# Mutating a minibinder against cytokinin riboside 5'-monophosphate phosphoribohydrolase

The surface covered here combines an exposed helix, a nearby loop and the start of the target's chain, mixing aromatic and charged side chains. It belongs to cytokinin riboside 5'-monophosphate phosphoribohydrolase from Alphaproteobacteria, and the binder is a helical protein of 64 residues.

Target sequence: MKISNVCVYCGSSNGNEPAYVEAGQEFGRILARSGVGLVYGGGGVGVMGAIARSVMAEGGRVTGIIPDFLSTKEVQLKEVTELIVTDSMHTRKWTMFERSDAFVALPGGVGTLEEVIEMMTWAQLGRHKCPIVFLNLNGFWDPLIALLDHMIKSGFARSNIRSIYSVVDKVGDILPRIEAAI

Starting binder: RELTEEEERRQMERVLAKQVGASPDFARELVEYYKKHGTPRRKELAAAWLRKNGFDDLAEILSQ

Predicted complex (target, then binder):
């Protein structure tokens, strides 16, 4: 594998159906079996906790990155391969970027959206050309894709923004899409 | 399994090469990040790559 780590942005809750957690668990197994490390936000709940536990259960690598003001407040996955405590949210975002070869968005909330949009913005500025892949599980990201299209039609985004990200419908297609883009 | 030392070095070199190739401002931002938050090993790897590739001014920032 030409990549060492994939950063995953995903929900800190389970969502409203089991498919979200199950997708996180499946992707965690795929990462571990492929020898690709997980870089993630360090939390122990929701889809976020599910993917990290799944990677570890398969003997894979997990790097959790959590800001210091959260490191003492809740259950962390202290069993992760590496736990990095940062001095701010800004440093946490930089550390997740610096440690990763590609970025994946699973279903999640506003925090997930903020994180993946920032990586798209960095790519627009030319800071990186790393793959950014959305897992559009059961159409979860369709509203975002429609909003991006609306921004392009309204003249607020250039159509080349579509080249910055890829969309897959199945968990098993994530790593192949990353490998094709590298 | 944990990254080998060689795998870690190559991952860092990919990030460094991307930032240096993108712009001097982005490269400086990455170097300042390593100076403030990098482990001794990651700072050493970054400085070595930068000097090897002719970016002595950026490597010097890591030494301050």
């Amino acid at each position: 594998m030409k990549i060492s780590n994939v950063c995953v942005y995903c929900g800190s809750s389970n969502g409203n159906e089991p498919a979200y957690v199950e997708a996180g668990q499946e992707f965690g197994r795929i990462l571990a079996r492929s020898g690709v490390g997980l870089v993630y936000g360090g939390g122990g709940v929701g889809v976020m906790g599910a993917i990290a536990r799944s990677v570890m259960a398969e003997g894979g690598r997990v790097t959790g990155i959590i800001p210091d003001f959260l490191s003492t407040k809740e259950v962390q996955l202290k069993e992760v391969t590496e736990l990095i405590v940062t001095d701010s949210m800004h440093t946490r975002k930089w550390t997740m970027f610096e440690r990763s070869d590609a970025f994946v968005a699973l279903p999640g909330g506003v925090g997930t959206l903020e994180e993946v949009i920032e990586m798209m913005t960095w790519a627009q500025l030319g800071r990186h050309k790393c793959p950014i892949v959305f897992l559009n599980l059961n159409g979860f990201w369709d509203p975002l894709i429609a909003l991006l299209d609306h921004m392009i039609k309204s003249g607020f985004a250039r159509s080349n923004i579509r080249s910055i990200y890829s969309v897959v419908d199945k968990v098993g297609d994530i790593l192949p899409r990353i490998e094709a883009a590298i | 399994r944990e990254l080998t030392e060689e795998e870690e070095r190559r991952q860092m070199e990919r990030v460094l090469a991307k930032q240096v190739g993108a712009s001097p401002d982005f490269a400086r931002e990455l170097v300042e990040y390593y100076k403030k938050h990098g482990t001794p090993r990651r700072k050493e790897l970054a400085a070595a790559w930068l000097r090897k590739n002719g970016f002595d001014d950026l490597a010097e920032i890591l030494s301050q």

All structures are predicted, and every outcome comes from scoring those models, not from experiment. Each design is compared with the parent, the best design so far. Mutated residues always belong to the binder.

## The first helix and its neighbours

The first design has tyrosine in place of Gln19, asparagine in place of Ala22 and threonine in place of Tyr33. Gln19 touches target Phe97 and hydrogen-bonds to the Arg127 backbone, Ala22 grazes the same target loop, and Tyr33 lies against target Trp94, Thr95 and Glu98. The combination is predicted to be strongly deleterious. No reliable binding mode emerges, perhaps partly because threonine cannot cover the ring's footprint.

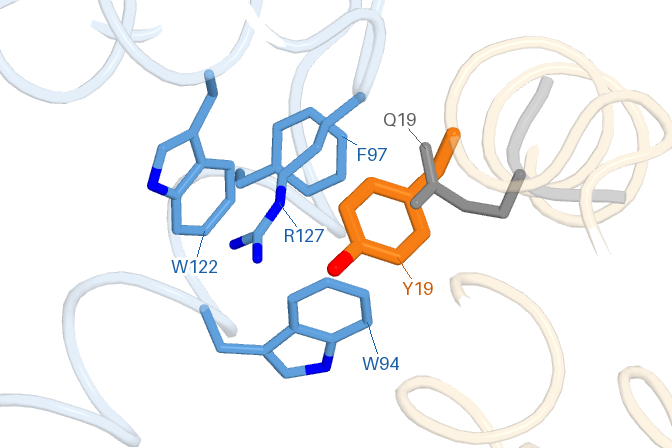
Tyrosine in place of Gln19 near target Phe97 and Arg127, with the old side chain gray, the new one orange and target residues blue. In every panel, a dashed line is a polar contact in that particular model; the text goes by what most predictions agree on, which may be fewer bonds.

Next come methionine in place of Gln11, phenylalanine in place of Met12 and arginine in place of Gln19. Gln11 hydrogen-bonds to the backbone of target Glu98, which Met12 only brushes, and Gln19 meets target Phe97. This design is expected to be a weaker binder. Its placement is uncertain, but methionine cannot reproduce the amide's hydrogen bond.

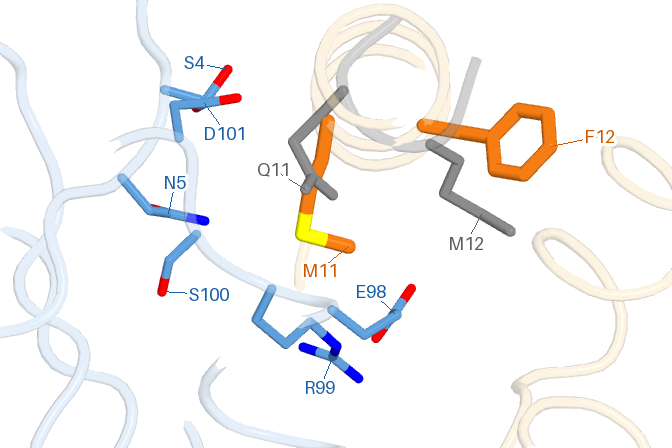
Methionine in place of Gln11 and phenylalanine in place of Met12, overlaid on the parent's pose near target Glu98 and Arg99.

Another design puts glutamine in place of Arg1, asparagine in place of Arg14 and arginine in place of Phe26. These residues respectively hydrogen-bond to target Arg61, form a salt bridge with target Asp101 and rest on target Arg127. The set is predicted to impair binding severely. It docks unreliably, possibly because it removes a charge pair and brings two arginines together.

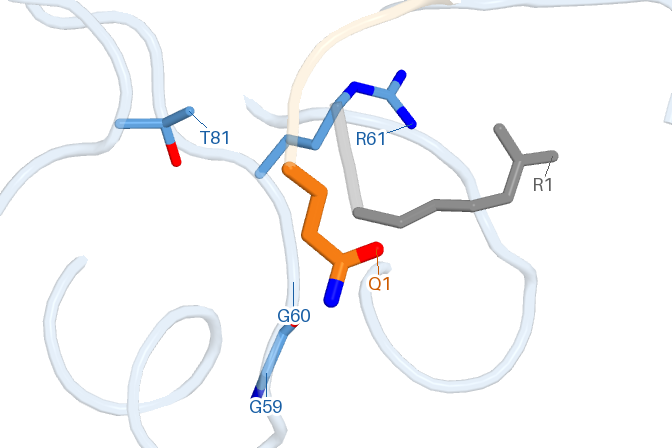
Glutamine in place of Arg1, overlaid on the parent's pose near target Arg61 and Thr81.

Histidine in place of Gln11, aspartate in place of Arg14 and serine in place of Val15 alter residues that touch target Glu98, Asp101 and Glu98, respectively. The design is expected to reduce affinity sharply. No dependable complex forms, and repulsion between the new aspartate and target Asp101 is one plausible cause.

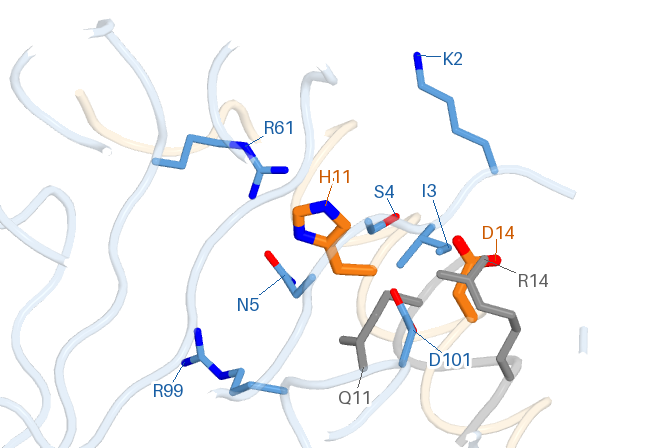
Histidine in place of Gln11 and aspartate in place of Arg14, near target Arg99 and Asp101.

The next design has phenylalanine in place of Val15, asparagine in place of Ser23 and glutamate in place of Asp25. Of the old residues, only Val15 steadily touches the target, at Glu98. The mutations are predicted to be beneficial, and this design becomes the parent. The binder shifts, with Phe15 reaching target Trp94, Phe97 and Glu98, Asn23 skimming the target loop and Glu25 making no steady contact. Aromatic packing probably contributes, although it is not tested alone.

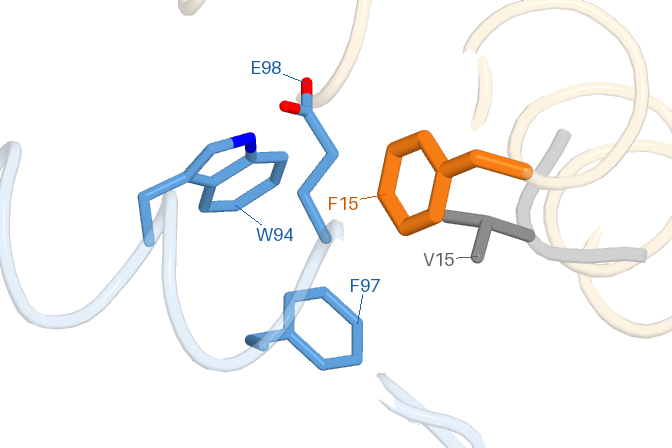
Phenylalanine in place of Val15, beside target Trp94, Phe97 and Glu98.

## The helix pair facing the target's helix and loop

Lysine in place of Arg1 is combined with alanine in place of Phe26 and lysine in place of Glu29. Arg1 makes a backbone hydrogen bond with target Thr81, Phe26 covers target Gly126 and Arg127, and Glu29 pairs with that arginine. The result is predicted to be very harmful. The pose is unresolved, and lost packing and a reversed charge beside Arg127 are both suspects.

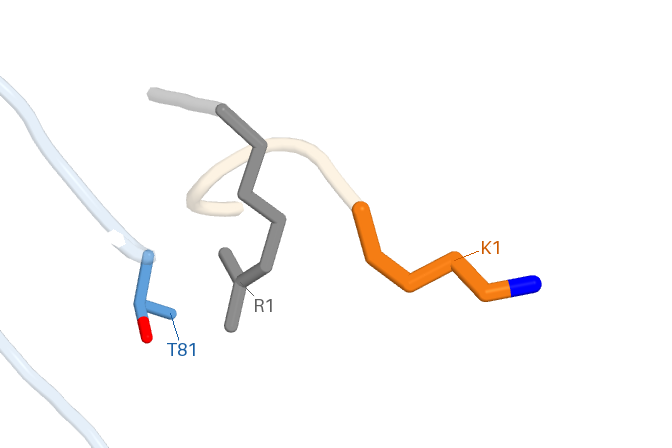
Lysine in place of Arg1, overlaid on the parent's pose near target Thr81.

Lysine in place of Met12, isoleucine in place of Phe15 and lysine in place of Gln19 change residues lying along target Trp94, Phe97 and Glu98. This design is predicted to impair binding. It finds no convincing pose, perhaps because isoleucine lacks the ring's reach.

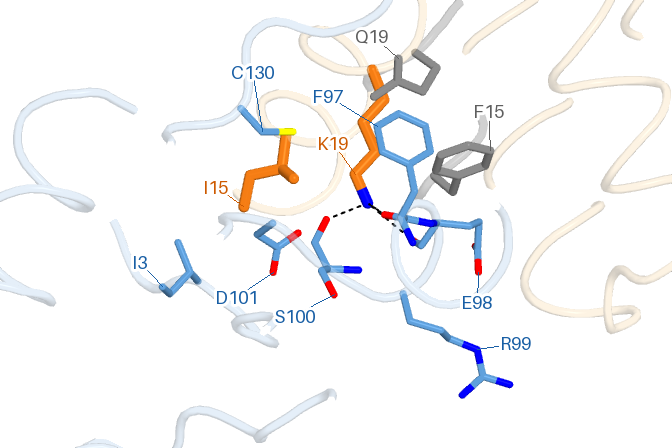
Lysine in place of Gln19 and isoleucine in place of Phe15, near target Phe97 and Glu98.

Now methionine in place of Leu3 joins methionine in place of Phe26 and aspartate in place of Glu29. Leu3 touches target Glu82, while the other two meet target Arg127. The design is expected to enhance affinity and becomes the parent. Met3 rests on target Arg99, Met26 lies along target Arg127 and His128, and Asp29 has no steady partner. Flexible methionines may fit better, but with a salt bridge lost, the contacts give no clear explanation.

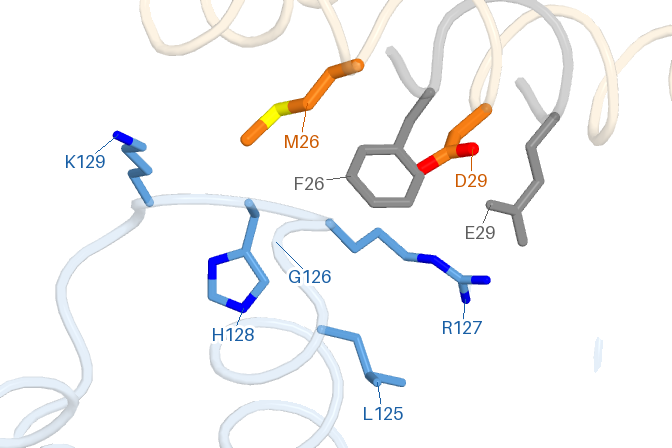
Methionine in place of Phe26 and aspartate in place of Glu29, near target Arg127 and His128.

The following design carries glutamate in place of Met3, tryptophan in place of Phe15 and glutamine in place of Ala22. The old residues touch target Arg99, the Trp94 and Phe97 rings, and Lys129, respectively. It is expected to be a much weaker binder. Its position cannot be trusted, and tryptophan may be too bulky here.

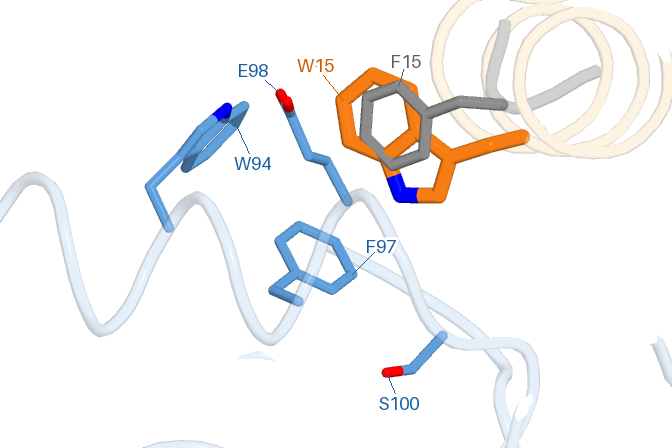
Tryptophan in place of Phe15, near target Trp94, Phe97 and Glu98.

Histidine in place of Arg1, histidine in place of Phe15 and methionine in place of Tyr33 come next. Arg1 grazes target Thr81 and Glu82, both rings touch target Trp94, and Tyr33 also reaches target His90. The set is predicted to be deleterious. In a shifted pose, His1 bonds to the backbone of target Gly59, His15 loses Trp94 and Met33 loses His90. Thinner coverage of the target helix is a likely reason.

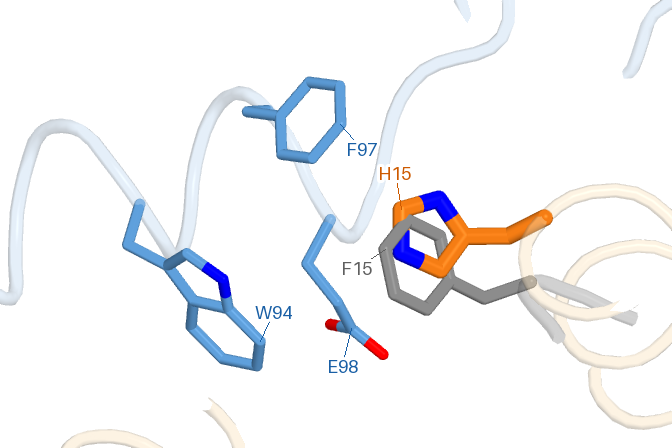
Histidine in place of Phe15, near target Trp94, Phe97 and Glu98.

Glutamate in place of Gln11 accompanies serine in place of Thr39 and glutamine in place of Arg42. Gln11 hydrogen-bonds to the backbone of target Glu98, Arg42 pairs with its carboxylate, and Thr39 has no steady contact. The design is predicted to be highly harmful. It has no dependable pose, plausibly because the surroundings of Glu98 become more negative.

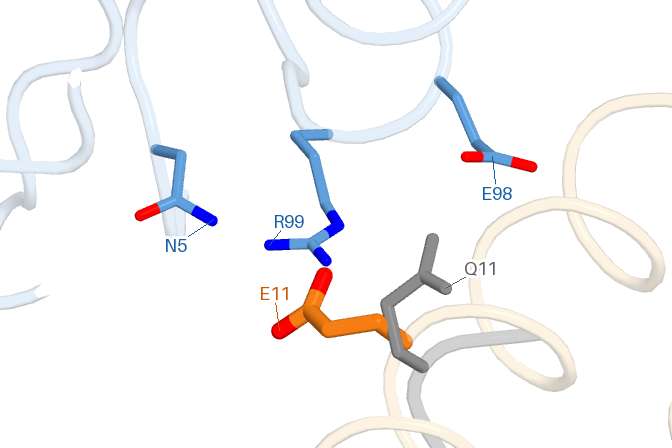
Glutamate in place of Gln11, near target Glu98 and Arg99.

A single mutation puts phenylalanine in place of Leu30, which touches target Trp94. It is predicted to improve binding greatly, giving a new parent. Phe30 spans target Trp94, Phe97 and Arg127, while binder Tyr34 and His37 regain packing on target Glu98 and Thr91. The ring probably fills space that leucine leaves open, outweighing a few contacts lost elsewhere.

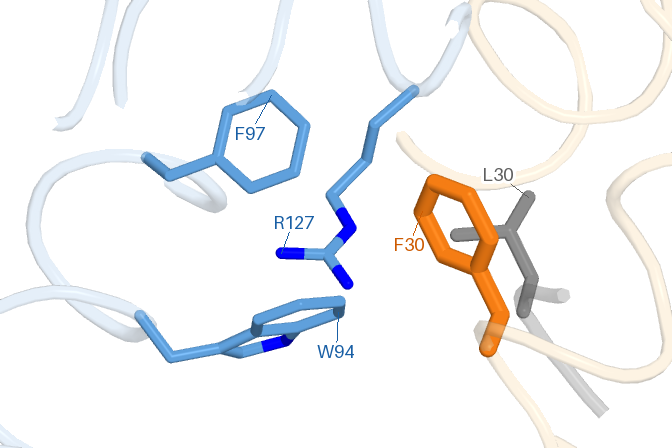
Phenylalanine in place of Leu30, beside target Trp94, Phe97 and Arg127.

## The rim and centre of the interface

Aspartate in place of Glu8, alanine in place of Gln11 and glutamate in place of Ile61 are tried together. Only Gln11 has steady contacts, with target Glu98 and Arg99. The design is expected to reduce affinity. None of the new residues engages the target, so losing the amide's contacts is a likely cause, though Ile61 could matter to the fold.

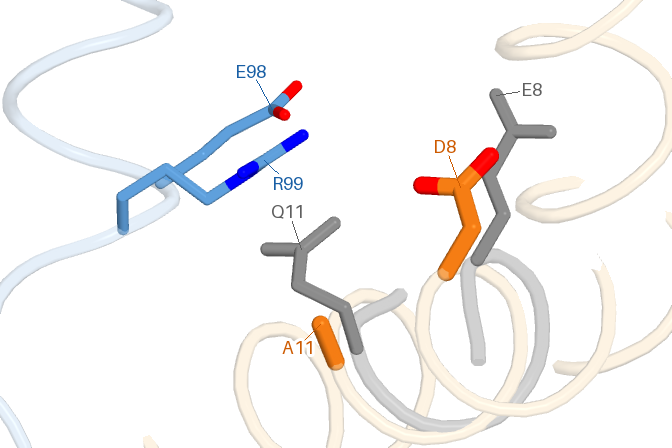
Alanine in place of Gln11 and aspartate in place of Glu8, with target Glu98 and Arg99.

Proline in place of Glu5 changes a first-helix residue with no steady target contact. It is predicted to be strongly deleterious. Proline makes no contact either, and distant binder Asn23 loses its hydrogen bond to target Gly126. The contacts hardly explain so large an effect, although proline may disturb the start of the helix.

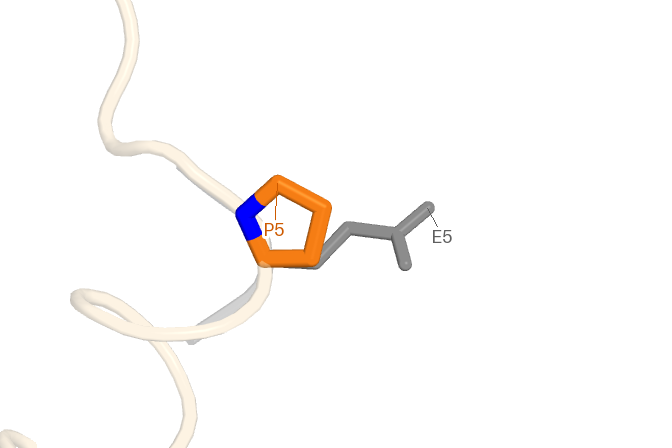
Proline in place of Glu5, with no target residue close enough to draw.

Another design has alanine in place of Asp29, leucine in place of Phe30 and asparagine in place of Tyr33. In this parent Asp29 pairs with target Arg127, and both rings flank target Trp94. The design is expected to be a far weaker binder. The salt bridge disappears and Leu30 retains only Trp94. Asn33 still touches Trp94 and hydrogen-bonds to target His90, which apparently cannot compensate.

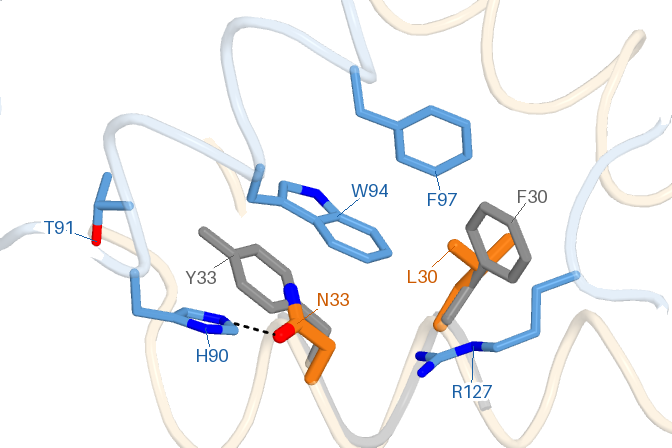
Asparagine in place of Tyr33 and leucine in place of Phe30, near target His90, Trp94 and Phe97.

Glutamate in place of Asp29 lengthens the partner of target Arg127. This lone mutation is predicted to be harmful. The salt bridge persists, so the contacts do not explain the result, though the shorter chain may suit the spacing better.

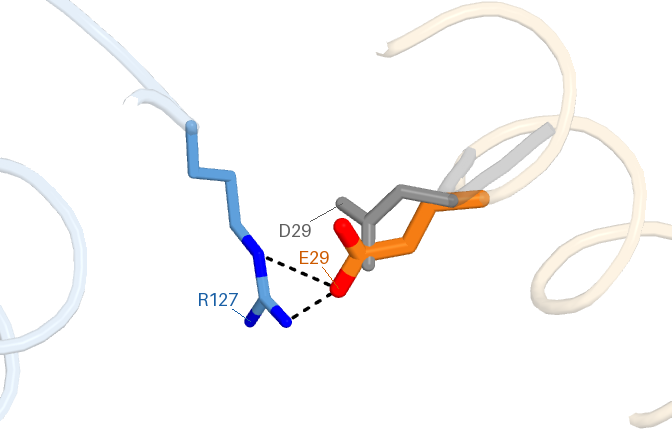
Glutamate in place of Asp29, beside target Arg127.

Alanine in place of Gln11 returns, with serine in place of Gln19 and glutamate in place of Lys52. The glutamines touch target Glu98 and Phe97, respectively, while Lys52 has no steady partner. The combination is predicted to impair binding markedly. None of the replacements holds a contact, suggesting that alanine and serine are too short.

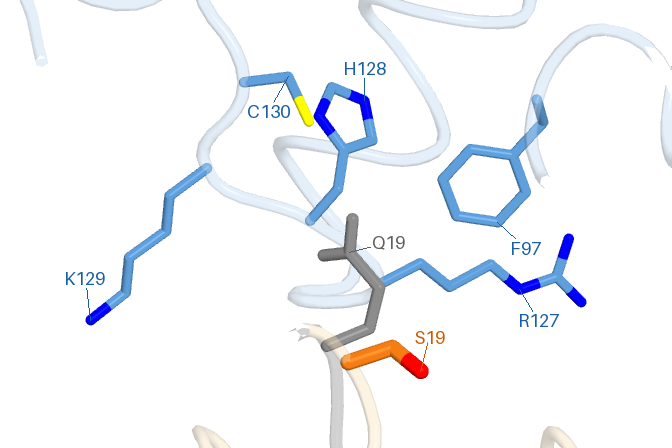
Serine in place of Gln19, near target Phe97 and Arg127.

Proline in place of Met3, phenylalanine in place of Met26 and isoleucine in place of Phe30 alter residues touching target Arg99, the Gly126 loop and the Trp94 patch, respectively. The design is expected to reduce affinity substantially. Pro3 moves to target Glu82, Phe26 keeps the loop contacts, and Ile30 loses target Phe97 and Arg127. As with leucine, an aliphatic chain at position 30 seems to leave the site underfilled.

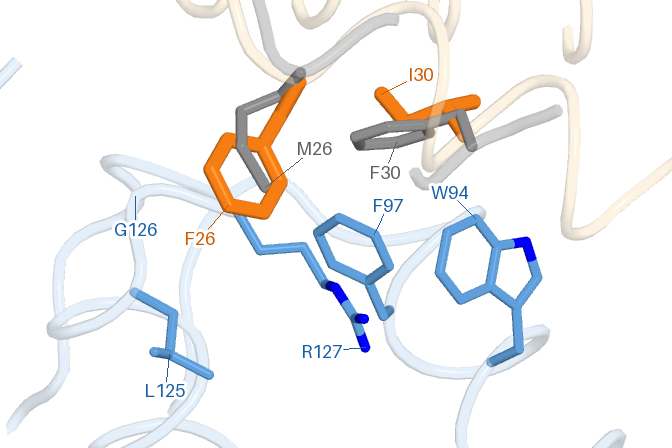
Phenylalanine in place of Met26 and isoleucine in place of Phe30, near target Trp94, Phe97 and Arg127.

## The whole interface

The best design is the parent that gained Phe30, and it also carries the mutations to Met3, Phe15, Asn23, Glu25, Met26 and Asp29. Its modelled interface is confident, and it is expected to be a much stronger binder than the start.

Final binder: REMTEEEERRQMERFLAKQVGANPEMARDFVEYYKKHGTPRRKELAAAWLRKNGFDDLAEILSQ

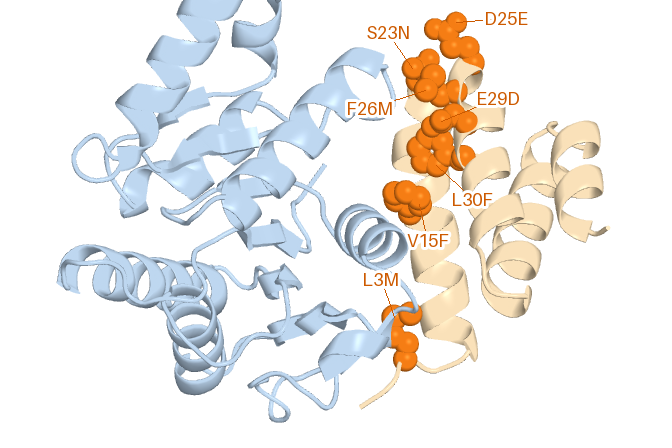
The final complex, with the target pale blue, the binder pale orange and side chains that differ from the start as orange spheres.

The predictions favor aromatic coverage of target Trp94 and Phe97. Phenylalanine at binder position 30 has the clearest support, and aspartate over glutamate at 29, facing target Arg127, is also tested alone. Evidence from combined mutations favors phenylalanine at 15, tyrosine at 33, methionine at 3 and 26, and glutamine at 11 and 19. Arginines at 14 and 42 complement target Asp101 and Glu98.

The predictions disfavor smaller side chains at these aromatic and glutamine positions, proline at 5 and, less certainly, tryptophan at 15. They also argue against placing new negative charge beside target Glu98 or Asp101, or positive charge beside target Arg127.